The target is a YdhG-like domain-containing protein from Thermosyntropha.

Target sequence: MDLSRLLAQKHLYSEERLVEECHTLISRLYPGLAVRWAKIYGKRWAFIKGNQEGLSLHAEKYQLSPHIGIILDNPEAISPEDKKELLAALKECFNHGTG

Starting binder: QIISPYYEIRAILVGDTLFVAIYLKRLDKYIINTYRLIGNVFVPEFLPFEIPGNGLSVEEAVRQEVEEGKPRVEEYRRDRQ

Computed backbone of the complex, before any changes:
């Protein structure tokens, strides 16, 4: 499955399933990128899934929806341009506006 | 309760939930950790997070965090039950 297909089918998946599918897809597209996923409870982020192989010295946290966040443990492993595109697509996946 | 030239640590246990604030003096920041007491072990439930210095003592900061954080910890635990 690729990102465009996942976006077209996102309404068929629970948030849990979307995390699993997106994690698998990112692992194929950016195999050197160390990614963790968390459920958000206000300021508190509770770990869901991910790989801890990277260094956490410069980890970046991004909220994708009111309830789901992604953590890039080695953000230097992805170009700024690719990172921008990836985050935009992920935010679209996890945010289902009625419009 | 721990004091050094570089940091101060305060903790409050509320029921089975341990709230810990670490004040980093040079950075003027608090690091907040939250644990659950299971048996005789404190298990981390959340990633640590930072809040900027706000003029409160570390004791006041951890007490404020107990008030603000408790409903979020309860919400998390309900989701997992």
């Amino acid at each position: 499955m690729d990102l465009s297909r996942l976006l077209a089918q996102k309404h068929l998946y629970s948030e849990e399933r979307l995390v699993e599918e997106c994690h698998t897809l990112i692992s194929r597209l950016y195999p050197g990128l160390a990614v963790r996923w968390a459920k958000i409870y206000g300021k508190r982020w509770a770990f869901i899934k991910g790989n801890q192989e990277g260094l956490s010295l410069h980890a970046e946290k991004y909220q994708l929806s009111p309830h789901i966040g992604i953590i890039l443990d080695n953000p230097e492993a992805i170009s700024p341009e690719d990172k921008k595109e990836l985050l935009a697509a992920l935010k679209e996946c996890f945010n289902h506006g009625t419009g | 309760q721990i004091i050094s030239p570089y940091y101060e640590i305060r903790a409050i246990l509320v029921g089975d939930t341990l709230f810990v604030a670490i004040y980093l003096k040079r950075l003027d920041k608090y690091i907040i950790n939250t644990y659950r007491l299971i048996g005789n072990v404190f298990v981390p439930e959340f990633l640590p997070f930072e809040i900027p210095g706000n003029g409160l003592s570390v004791e006041e900061a951890v007490r404020q965090e107990v008030e603000e954080g408790k409903p979020r910890v309860e919400e998390y635990r309900r989701d997992r039950q």

Every structure and every effect on binding described here is a computed prediction, and none has been measured.

We begin with L47V+I51V+Y76K, which is predicted to bind far more poorly than the starting design. The pose shifts. Valine at binder loop position 47 keeps the backbone hydrogen bond to target W45 and adds contact with target F47 and I71, while strand position 51 loses its faint touch on target K43. On the binder's helix, K76 still lies against target Y41 and A46, but a flexible, positive chain may be a poor substitute for an aromatic ring there.

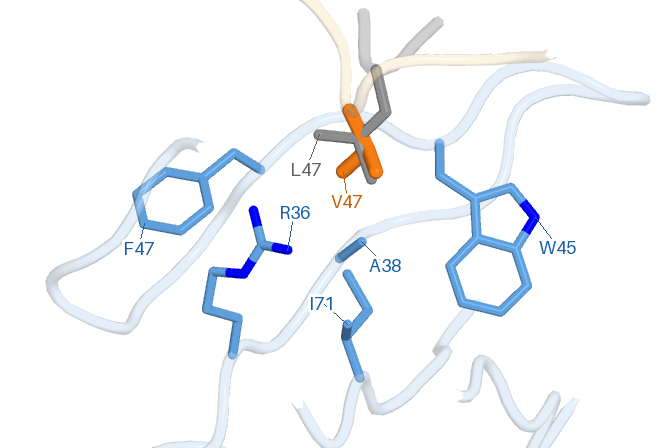
L47V beside target W45, F47 and I71, with the old side chain in gray, the new one in orange and target residues in blue. Throughout, dashed lines are the polar contacts of just the one model drawn; the text goes by what most predictions agree on, which may be fewer bonds.

Next comes L47M+G69Q+Y76L, and the modelled binder is far looser than the starting design. Binder L47 held target W45, G69 grazed target R44, and Y76 covered target Y41 and A46. The variant cannot be placed on the target with confidence, so we cannot say what becomes of those contacts or which mutation is responsible.

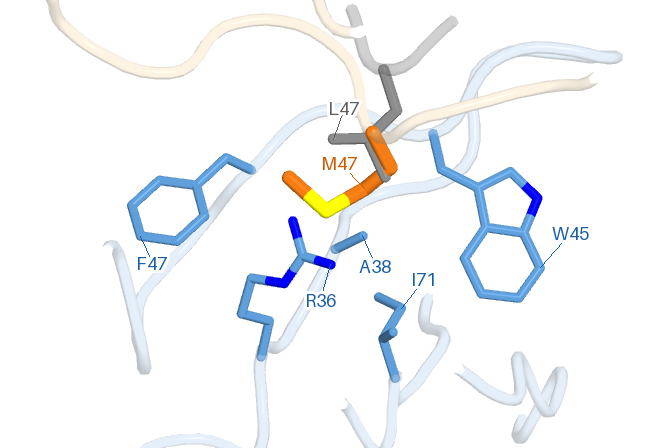
L47M with target R36, W45, F47 and I71.

Against the target, I2N is predicted to perform better than the starting design, and it becomes the current lead. Position 2, in the binder's first strand, makes no lasting contact as either residue. Binder I51 now settles against target K43, but the contacts do not really explain the gain.

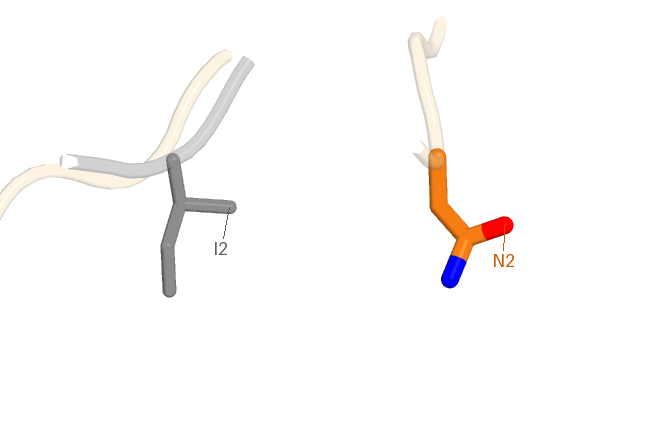
I2N, with the old binder laid onto the new pose and no target residue close enough to draw.

Evaluating P48N+R72D suggests better binding again, and both mutations join the current lead. In the binder's loop, P48 only brushed target K61. Asparagine hydrogen-bonds to target R36, makes a backbone hydrogen bond with K61 and rests against I71. On the helix, R72 lay against target Y41 and G42. Aspartate keeps Y41, reaches target R44 and hydrogen-bonds to the backbone of target K43, and its negative charge plausibly suits this basic patch. The pose also shifts, bringing binder Y7 onto target L55 and L57, and binder I22 onto L57. Either mutation, or both, could be behind the gain.

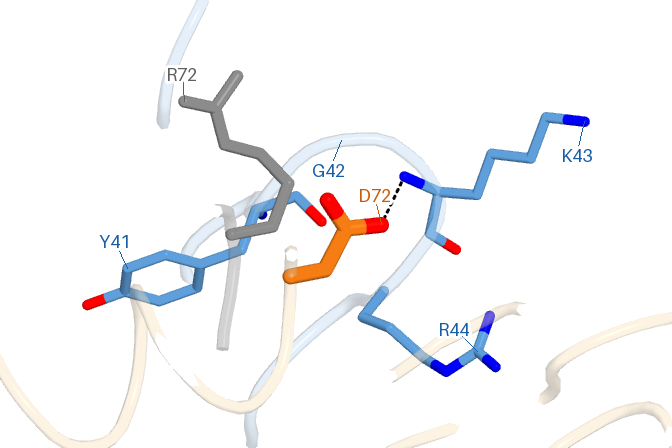
R72D among target Y41, G42, K43 and R44.

Now take F46Y, where the computed result is a far looser binder than the current lead. This binder strand position sits against target R44 and A46 both before and after. The only chemical difference is a hydroxyl, which may be crowded or buried without a partner, although the contacts themselves show no cause.

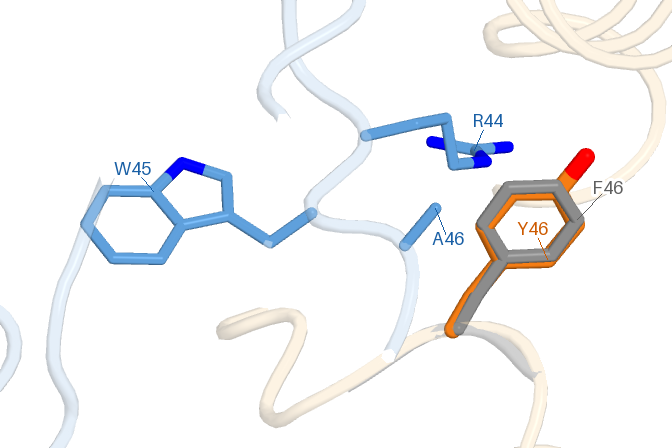
F46Y beside target R44, W45 and A46.

The R26K+F49T+R77Y variant is expected to outperform the current lead, and all three mutations are carried forward. Binder positions 26, in a loop, and 77, on the helix, have no stable contact with the target either way. Strand residue F49 leaned on target R44, whereas the smaller threonine only skims target K43 and R44. Meanwhile, binder D72 gains a salt bridge to R44, and binder E65 gives up some of its contact with that arginine. Perhaps removing the ring lets R44 rearrange, but the mutations are not tested separately.

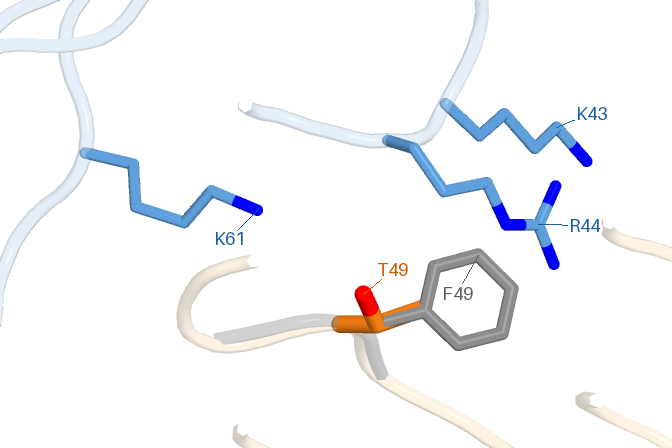
F49T near target K43, R44 and K61.

For N33P+D72P+E75K, the prediction is much poorer binding than the current lead. Binder strand position 33 loses its hydrogen bond to target R36. On the helix, position 72 lets go of target Y41, K43 and R44, and positions 75 and 76 leave Y41. Proline lacks a backbone amide hydrogen and tends to disrupt both strands and helices, which could explain the damage. New salt bridges from binder E65 and E68 to target K43 evidently do not compensate.

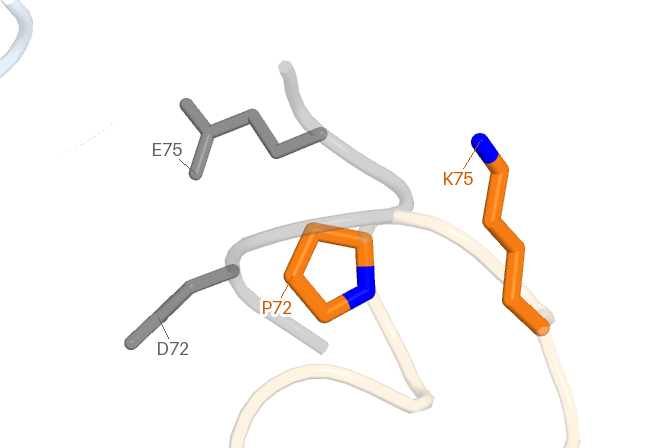
D72P and E75K, with the old binder laid onto the new pose and no target residue close enough to draw.

With I12R+V58A, the binder is modelled as about as tight as the current lead, which stays in place. Neither binder strand position 12 nor helix position 58 engages the target, before or after. Binder I9 picks up contact with target L55, to no evident benefit.

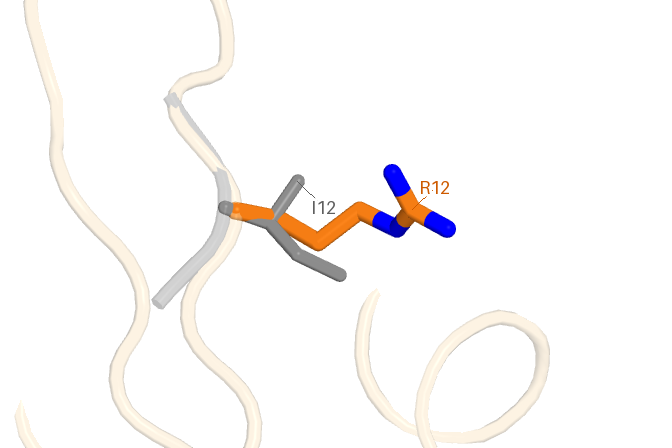
I12R, with no target residue close enough to draw.

Against the target, Y7W+P44E+D72N is predicted to do far worse than the current lead. In the binder's strands, W7 keeps target L57 but loses L55, while E44 keeps target F47, loses Q52 and forms a salt bridge with R36. That arginine loses its hydrogen bond to binder N33, so one polar partner replaces another. On the helix, neutral N72 cannot form the salt bridge to target R44, and its hydrogen bond moves from the backbone of target K43 to that of Y41. Any of these changes could contribute.

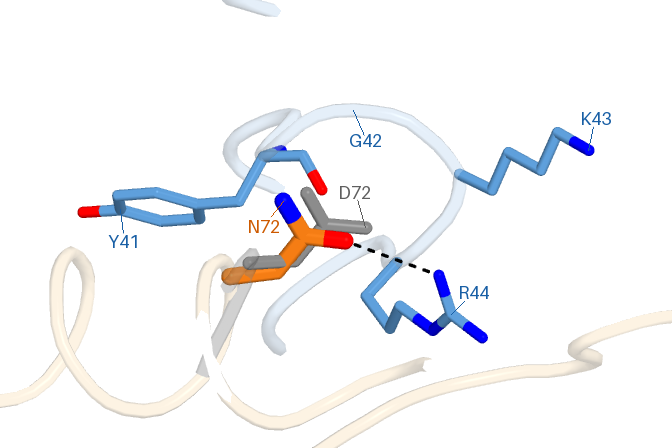
D72N among target Y41, G42, K43 and R44.

Modelling E45F+D72Y suggests essentially unchanged binding, and the current lead is kept. Binder position 45 pairs with target F47 through the backbone, which phenylalanine does just as glutamate did. Y72 gives up the aspartate's salt bridge and hydrogen bond but spreads across target Y41, G42, K43 and R44. So a charge at 72 is not indispensable, at least alongside F45. Broad aromatic contact may stand in for it.

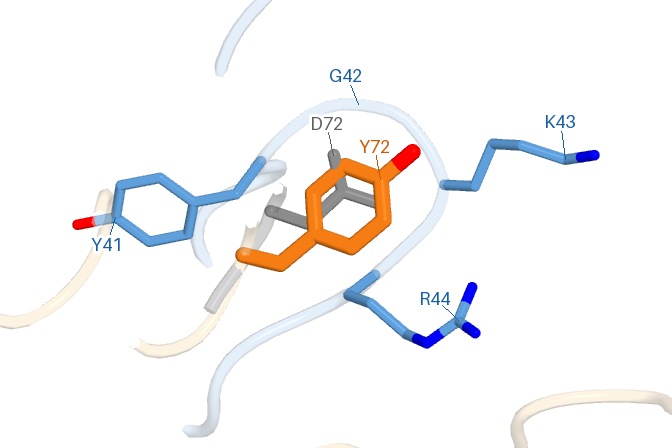
D72Y among target Y41, G42, K43 and R44.

We turn to I22V+E45A+Y76R, which gives a looser predicted binder than the current lead. Shortening binder strand residue 22 leaves only glancing contact with target L57, and A45 preserves the backbone pairing with target F47. R76 still meets target Y41 and A46, but binder D72 loses its hydrogen bond to target K43, and binder N48 slips off target I71. Every variant that replaces Y76 has fared worse, which hints that the ring matters, though it is never changed alone.

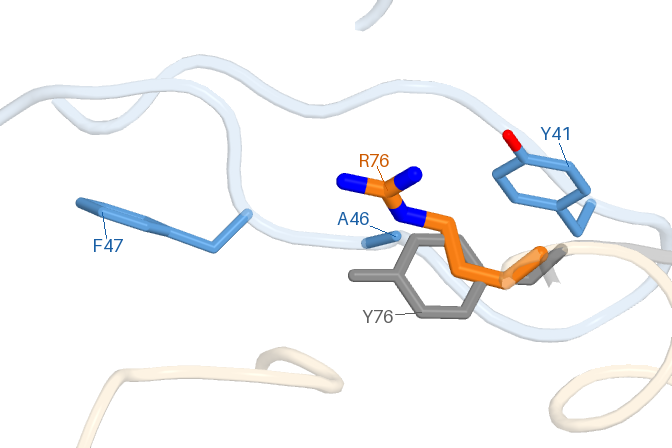
Y76R beside target Y41, A46 and F47.

The E45R+D79W variant also performs worse than the current lead in the prediction. Again the backbone bond from binder position 45 to target F47 survives. On the helix, D79 made a salt bridge with target K39 and a hydrogen bond with target Y41. Tryptophan trades these for nonpolar contact with target K39, Y41 and I48, and binder Y76 comes away from Y41. Removing one acid and turning another into a base may suit this positively charged face poorly.

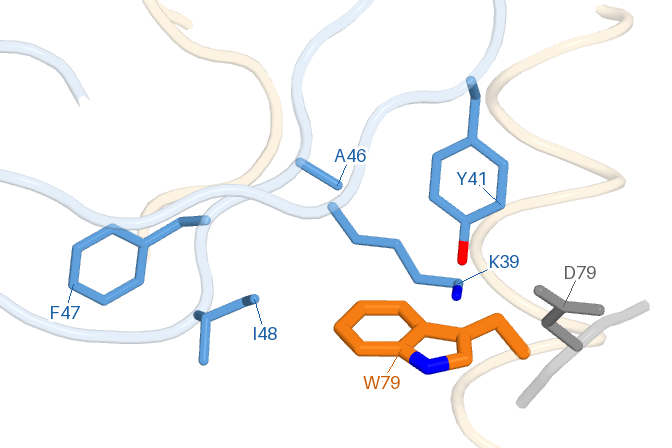
D79W with target K39, Y41 and I48.

The calculation for G69W points to poorer binding than the current lead. Despite its size, tryptophan at this binder helix position only grazes target R44, as glycine did. Binder E68 gains a salt bridge to R44, so the contacts do not account for the loss. The ring may simply be hard to accommodate.

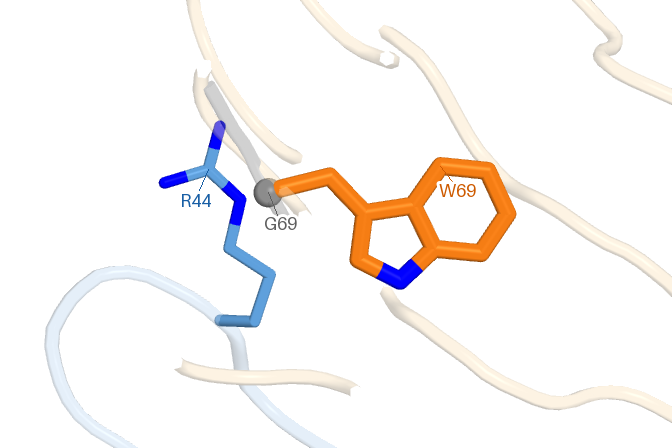
G69W next to target R44.

Consider N48R+E68A+D72S, whose modelled binding is far looser than that of the current lead. Binder R48 keeps target K61 and I71 and reaches S56 and A59, but target R36 loses its hydrogen bonds to both binder positions 48 and 33, possibly because the arginines repel. Binder position 68 stays marginal. S72 barely reaches target R44, offering neither aspartate's charge nor tyrosine's broad surface.

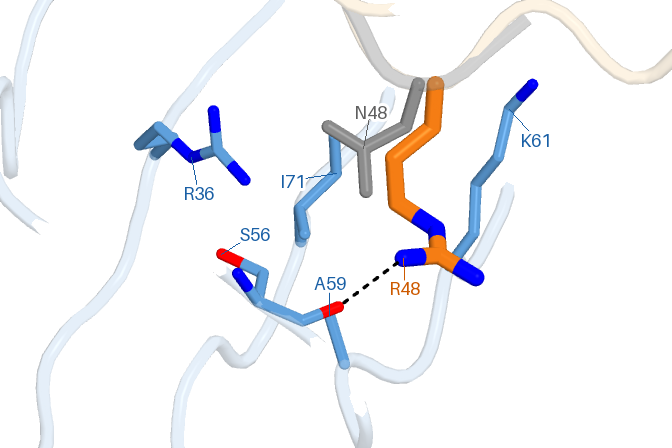
N48R with target R36, S56, A59, K61 and I71.

Against the target, E75P is expected to fall short of the current lead. Binder E75 rested on target Y41, and proline makes no lasting contact. Binder D72 also loses its close fit against target Y41 and R44 and its hydrogen bond to K43, while binder E65 and E68 form salt bridges with K43. A distorted helix would explain why the effect spreads beyond the mutated residue.

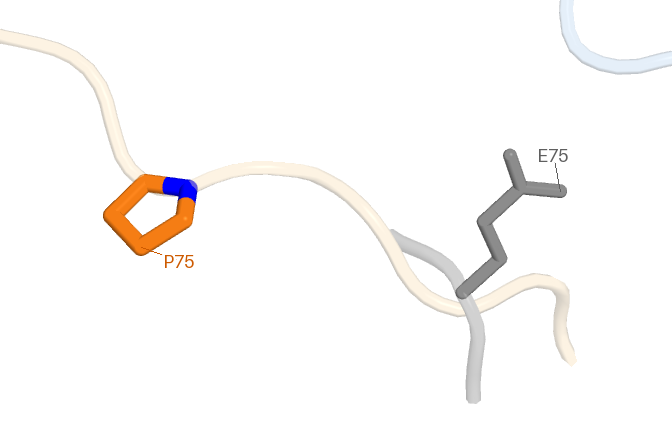
E75P, with the old binder laid onto the new pose and no target residue close enough to draw.

Evaluating E65M suggests binding on a par with the current lead, so it is not adopted. This binder helix position exchanges its salt bridge to target R44 for side-chain packing and a backbone hydrogen bond. Binder V73 also meets R44, while binder D72 loses its salt bridge to it. Nonpolar contact along the arginine seems able to offset the lost charge pairing.

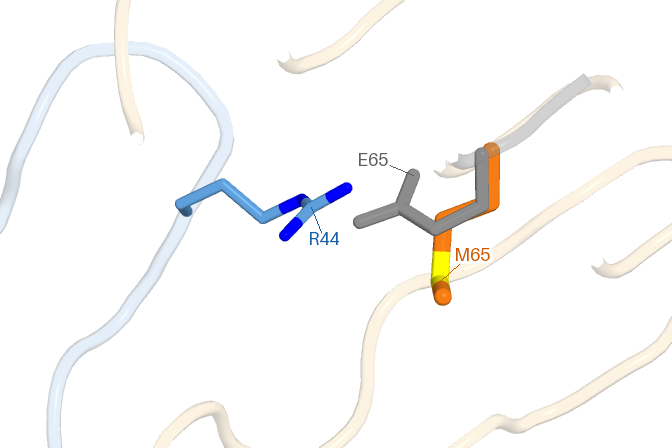
E65M next to target R44.

The best design overall therefore carries I2N+R26K+P48N+F49T+R72D+R77Y, and it is predicted to bind far better than the starting binder.

Final sequence: QNISPYYEIRAILVGDTLFVAIYLKKLDKYIINTYRLIGNVFVPEFLNTEIPGNGLSVEEAVRQEVEEGKPDVEEYYRDRQ

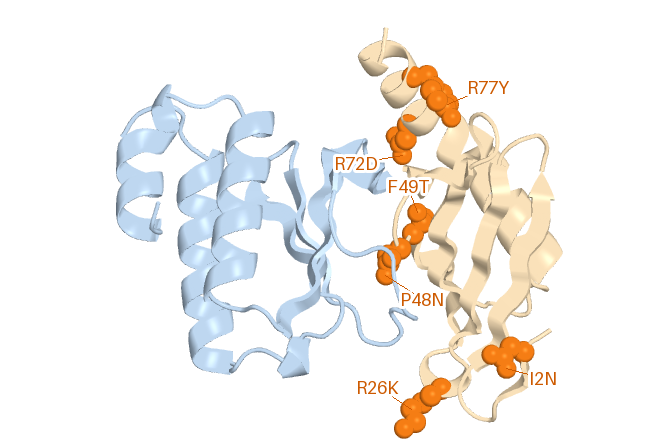
The whole final complex, with the target in pale blue, the binder in pale orange and side chains that differ from the start as orange spheres.

So what does this target want? The predictions favor a binder that pairs with its exposed strand, using the backbones of binder positions 45 and 47 to bond with target F47 and W45. Between them, binder position 46 prefers phenylalanine to tyrosine against target R44 and A46. Around that pairing, the best design places small amides, N33 and N48, at target R36. It uses the hydrophobic P44 and L47 against target F47, and Y7 and I22 at the patch formed by target L55 and L57.

The predictions also favor an intact binder helix lying across target K39, Y41 and R44, with E75 and an aromatic Y76 against Y41, and an acidic D79 for K39 and Y41. Binder position 72 does well as aspartate or, in one combination, tyrosine, and position 65 accepts glutamate or methionine. The clearest things to avoid are a hydroxyl on binder residue 46, tryptophan at 69 and proline at 75. Added positive charge facing this basic surface also looks unfavorable, although that evidence comes only from combined mutations.